The site on the ubiquinone biosynthesis protein COQ4 from Bacteroidota posed a problem of mixed chemistry. Nonpolar and aromatic side chains lay among acidic and basic ones, spread over helices and loops, so a binder had to cover the greasy patches without leaving buried charges short of partners. All structures and outcomes described here were computed, and none was tested by experiment.

Target sequence: MYKRIIDLRSRLLVYLTHHLALPVLRIIRKPQVFPYSKKQLLHFPPGTLGRDLVEMLEQNEFELLTHYAKHDMKHIILGYPTTDEGEVSLQAFMLGNRHLSFPVISTILYGIATMPEYWKAFYKAYRRGRKSATISHWQWFEIVHQPTHLLRQNLQNK

Starting minibinder, 87 residues: SDLRERIRKRLRSLGPAALFSGFLALLAFRRSKPLFGYSPEERRELADRFSEALVRFVRNGKDFSAFDDFSDEELEVFAQVFFGSSD

At the start, binder helix 1 lay against the target loop from F62 to Y68, with its K9 and R10 forming salt bridges to target E63 and D72, respectively. Helix 2 met target D84, F102, S106 and Y110. Helix 5 and the tail reached target H67, Y68, H71 and H99.

The variant A18R+S21P+G84S raised the predicted affinity over the starting design. In helix 2, A18 had only grazed target Y68, whereas R18 hydrogen bonded to it and lay against target E87, an acidic neighbor suited to arginine. P21 traded the serine's hydrogen bond to target S106 for packing against S106 and T107. S84 made no lasting contact. The helix 2 swaps seemed the likelier contributors, though neither was tested alone, and all three were carried forward as the running best.

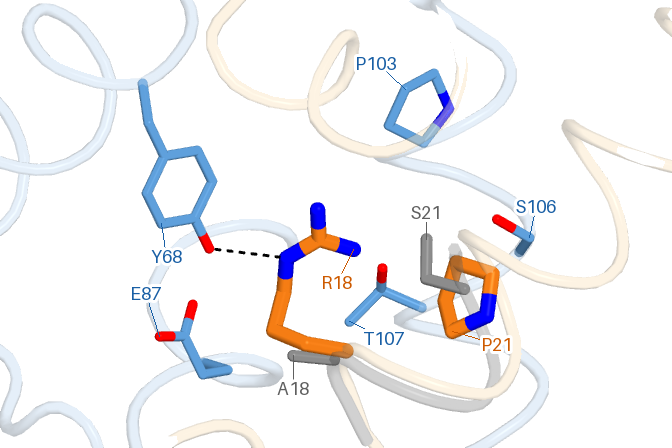
S21P and A18R beside target Y68, E87, S106 and T107, with old side chains in gray, new ones in orange and target residues in blue. The close-ups each come from a single predicted structure, whose polar contacts are dashed; the text follows the consensus of the predictions, so the two can differ.

For K9H+P16F+R18W, the predicted outcome was a large loss of affinity. H9 still touched target E63 but lacked the lysine's salt bridge. W18 rested on target Y68, without the arginine's hydrogen bond or its contact with target E87. F16 stayed on target Y110 and added a backbone hydrogen bond to target D84. Removing two positive charges beside target acids probably cost more than the new rings returned.

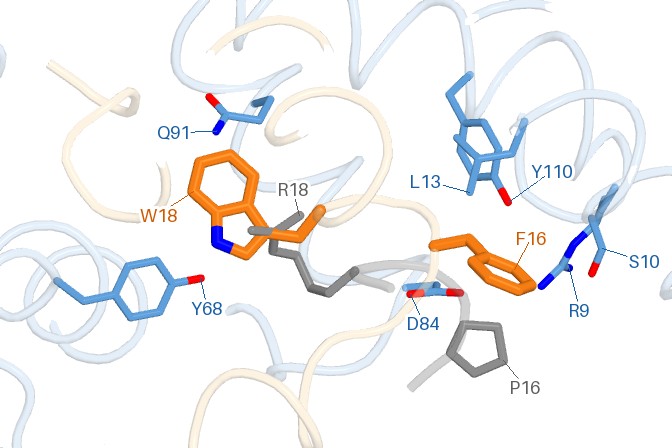
R18W and P16F with target residues including Y68, D84, Q91 and Y110.

On the prediction for P34Y+F83N, binding was weaker than in the running best. In helix 5, F83 had covered target L65 and Y68, while the smaller, polar N83 met H67 and Y68 and left the leucine. That lost nonpolar contact was a plausible cause. The variant fell behind even though loop residue Y34 found target K30 and binder D87 gained hydrogen bonds to target H99 and S101.

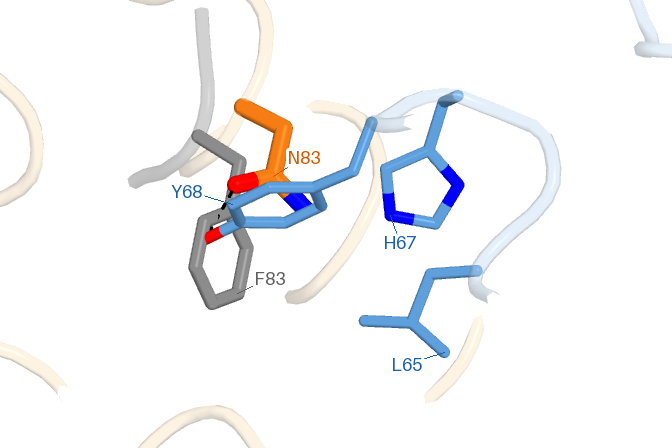
F83N beside target L65, H67 and Y68.

The computed affinity of I7L+L14Q+P34D, set against the running best, came out about even. Binder positions 7 and 14 only brushed target L65 and Y68, respectively, before and after, and position 34 stayed clear of the interface. Binder L24 gained target T17, and binder F36 moved from target I28 to K30. These edge positions appeared tolerant, and the swaps were not kept.

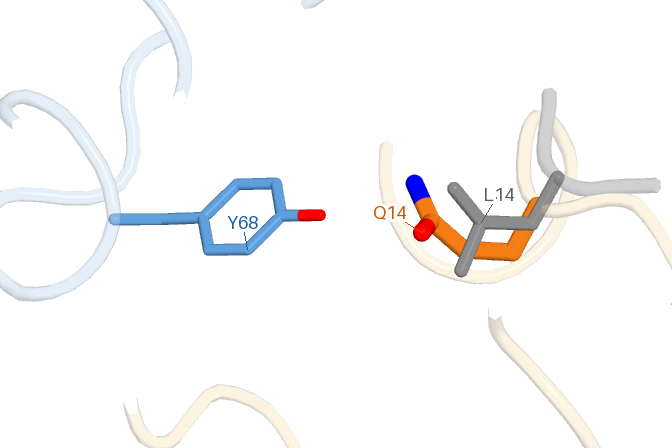
L14Q beside target Y68.

After R10K+L35V+F36Y, the modelled binder held the target far more loosely than the running best did. K10 kept the salt bridge to target D72 and the contacts with L65 and Y68, but lost target F62, which the flat guanidinium of arginine may have suited better. In the loop after helix 2, V35 and Y36 gave up the contacts with target I27 and I28. Either region could have accounted for the drop.

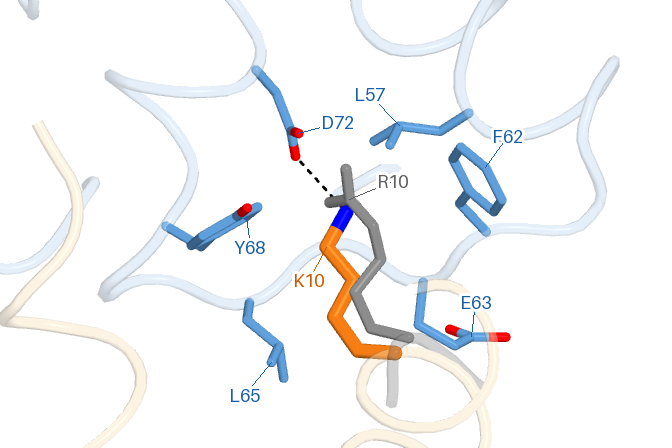
R10K among target F62, L65, Y68 and D72.

L14K+L35E+E76Q sent the predicted affinity sharply down from the running best. L35 had rested on target I27 and I28, a nonpolar patch ill suited to glutamate, and E35 merely skimmed target R29. In helix 5, Q76 lost the hydrogen bond that E76 had made to target H67, and nearby Q80 left target P31. These losses apparently outweighed a new hydrogen bond from K14 to target Y68.

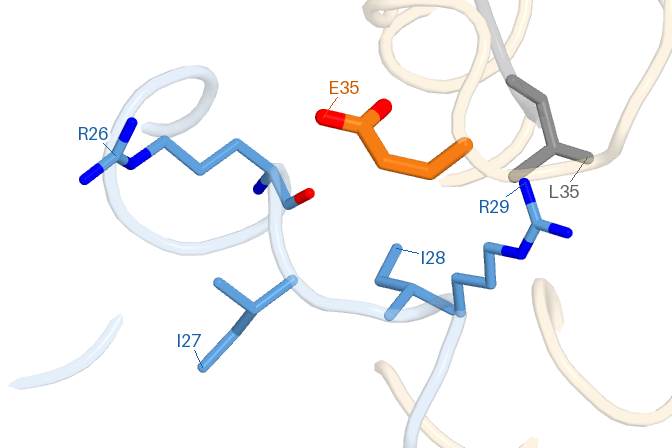
L35E near target R26, I27, I28 and R29.

The predicted outcome of P21L+F36P was a loss of affinity. P21 had sat against target S106 and T107, whereas the longer L21 met P103, and P36 lost the phenylalanine's contact with target I28. The binder shifted, gaining hydrogen bonds from helix 5 while its P16 left target Y110 and its R18 left target E87. A compact residue at 21 may have seated helix 2 better, although the loop proline could also have contributed.

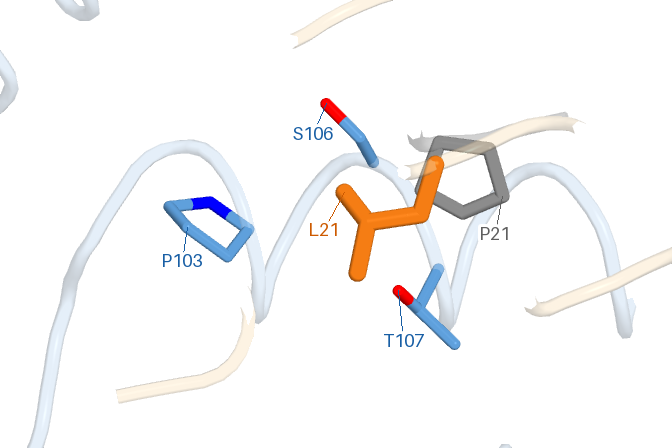
P21L beside target P103, S106 and T107.

By prediction, P16V+R31Y made binding weaker. V16 kept the proline's contact with target Y110 and added a backbone hydrogen bond to target D84. Where R31 had been unengaged, Y31 hydrogen bonded to target H18 and touched L22. Elsewhere, however, binder K9, R18 and F36 lost their packing against target E63, E87 and I28, respectively, so the new contacts seemed to come at the expense of established ones.

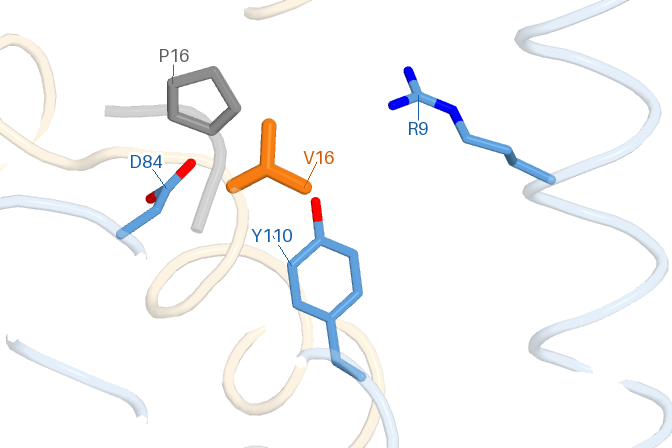
P16V with target R9, D84 and Y110.

Set against the running best, S32A+L35S+S86E came out roughly level in predicted affinity. At the end of helix 5, S86 had touched target Y68 and H71. E86 instead formed a salt bridge with target K74, hydrogen bonded to Q91 and lay against H99. Meanwhile S35 let go of target I27 and I28, and A32 scarcely reached I28. Gain and loss may have cancelled, or both may have been minor. The running best stayed unchanged.

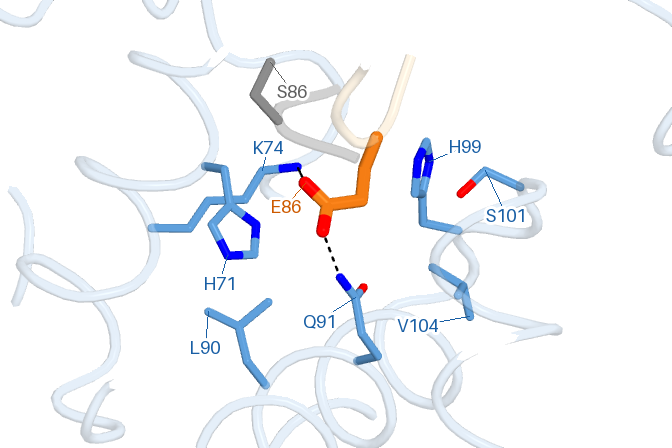
S86E near target H71, K74, Q91 and H99, with the old binder laid onto the new pose.

After Q80R+F83L, the binder was expected to hold on more loosely than the running best. Q80 had lain against target P31 and H67, which R80 only grazed. L83 kept target Y68 but no longer reached L65. Both swaps thinned the packing of helix 5, and the contacts suggested that a nonpolar side chain at 83 also needed the reach of a ring.

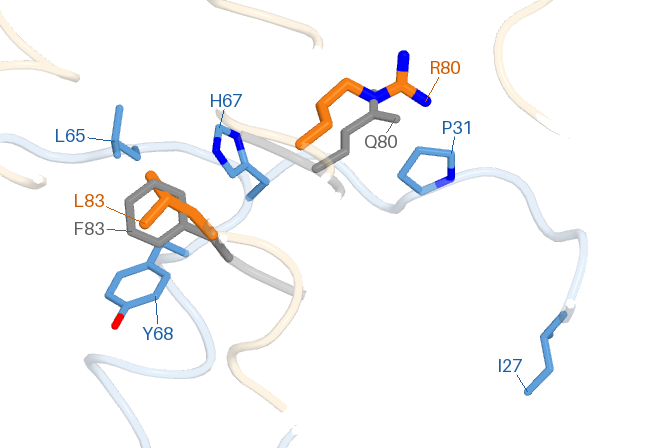
Q80R and F83L with target P31, L65, H67 and Y68.

L14Q+S32A+F83A lowered the predicted affinity. Q14 skimmed target Y68 as the leucine had, and position 32 remained unengaged. A83 touched target H67 and Y68 but lost L65, the binder shifted, and its R18 lost the hydrogen bond to target Y68. Since L14Q and S32A had each appeared in variants that came out even, removal of the F83 ring was the likeliest cause.

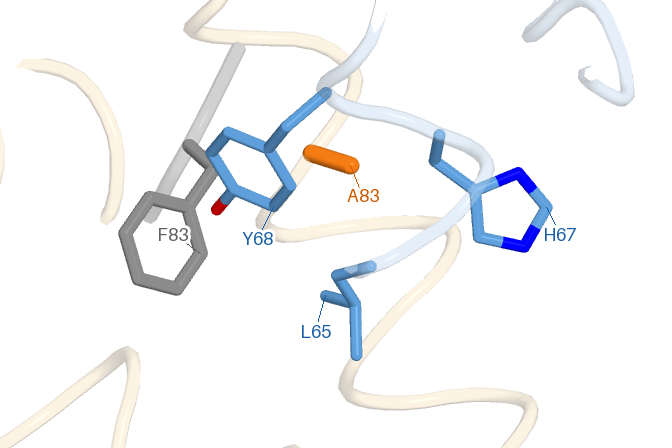
F83A beside target L65, H67 and Y68.

For R10Y+L24I+R31W, the computed outcome was a large loss of affinity. Y10 preserved the packing against target F62, L65 and Y68, but offered target D72 a neutral hydrogen bond in place of a salt bridge, and the binder moved on the target. I24 met target F102 as L24 had, and W31 found no steady partner. The missing charge beside D72 was the most direct explanation.

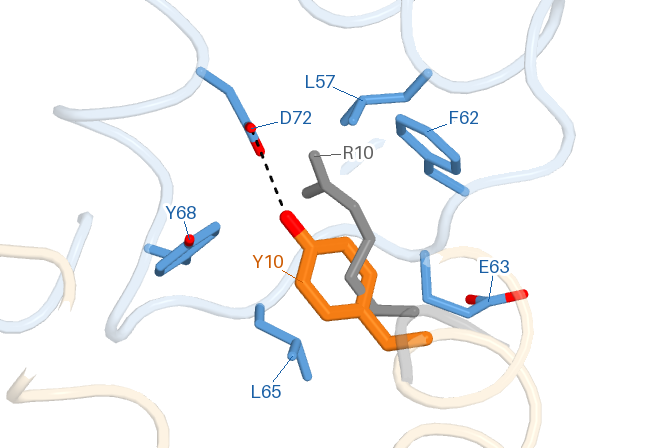
R10Y among target F62, L65, Y68 and D72.

On the prediction for R30K+A66P+S86A, binding was stronger. A86 retained the serine's contacts with target Y68 and H71 and added a backbone hydrogen bond to target Q91. A methyl group may have settled against those rings more easily than a hydroxyl. Binder positions 30 and 66 had no lasting target contact before or after, though they could have acted through the fold. All three swaps entered the running best.

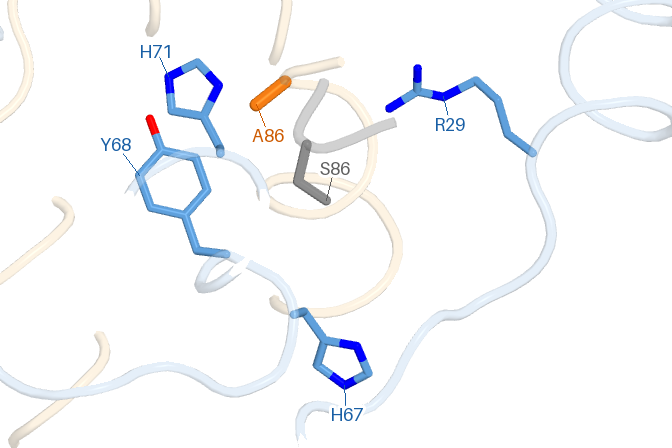
S86A with target R29, H67, Y68 and H71.

The modelled affinity of R10N+P16V+A28D came out far behind the new running best. The short N10 hydrogen bonded to the backbone of target E63 and kept L65, but lost F62, Y68 and the salt bridge to D72. A28 had touched target T17, whereas D28 set a charge against the nonpolar target I27 and I28. V16 again bonded through its backbone to target D84, and the binder shifted. Both the lost arginine and the poorly matched aspartate were plausible causes.

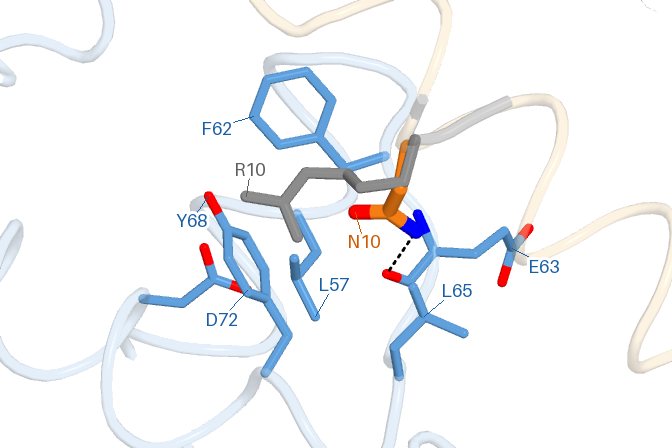
R10N among target F62, E63, L65, Y68 and D72.

After R6A+F50L, the binder was predicted to hold the target more tightly than the running best did. In helix 1, A6 kept the contacts with target E63 and L65 while giving up the arginine's hydrogen bond to the backbone of target L64. Binder K9 gained a hydrogen bond to the backbone of target E61, and binder D87 came against target K70. Position 50, in helix 3, stayed out of the interface. The smaller side chains may have let the binder settle, but the contacts did not clearly explain the gain. Both swaps were kept.

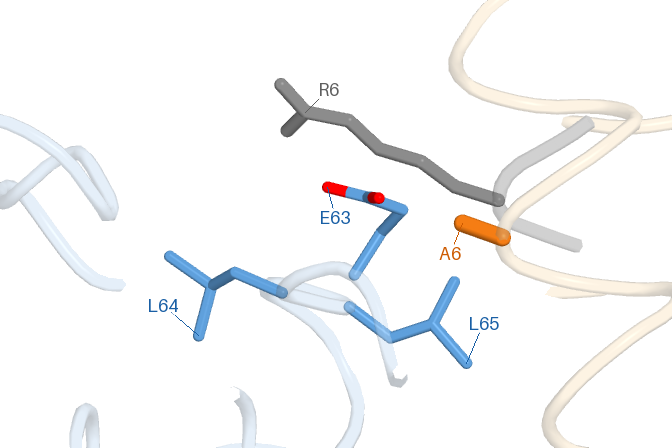
R6A beside target E63, L64 and L65.

The best design overall carried R6A+A18R+S21P+R30K+F50L+A66P+G84S+S86A. Its predicted binding was far better than that of the starting design, and its interface was modelled with confidence.

Final sequence: SDLREAIRKRLRSLGPARLFPGFLALLAFKRSKPLFGYSPEERRELADRLSEALVRFVRNGKDFSPFDDFSDEELEVFAQVFFSSAD

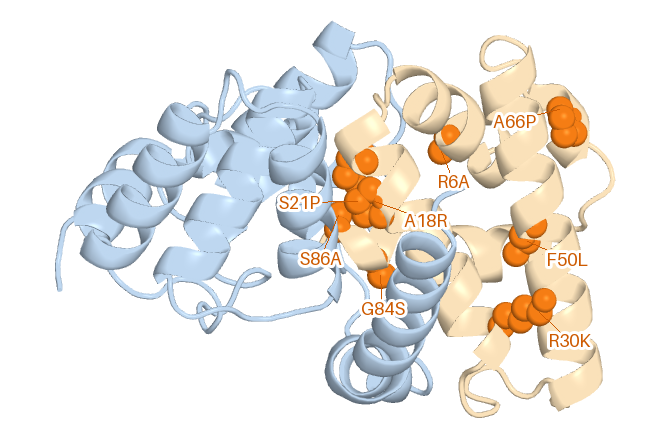
The final complex, with the target in pale blue, the binder in pale orange and side chains that differ from the start as orange spheres.

Taken together, the predictions favored a binder that surrounded target L65 and Y68 and met the nearby acids with positive charge. That meant arginine at binder position 10, reaching both target F62 and D72, and phenylalanine at 83, spanning target L65 and Y68. Every variant that replaced either fell behind, although always alongside other swaps. With less evidence, the predictions favored lysine at 9 for target E63, arginine at 18 for target Y68 and E87, and glutamate at 76 for target H67.

The favored designs also had compact residues at close approaches, with alanine at 6 and 86 and proline at 21. Binder P16, A17, F20 and L24 formed a nonpolar face against target Y110 and F102, and the acidic D87 paired with target K74. The predictions went against variants that removed the positive charges at 9, 10 or 18, put even lysine in place of R10, shrank F83, or brought acids toward target I27 and I28, and they gave no reward for new edge contacts won at the cost of central ones.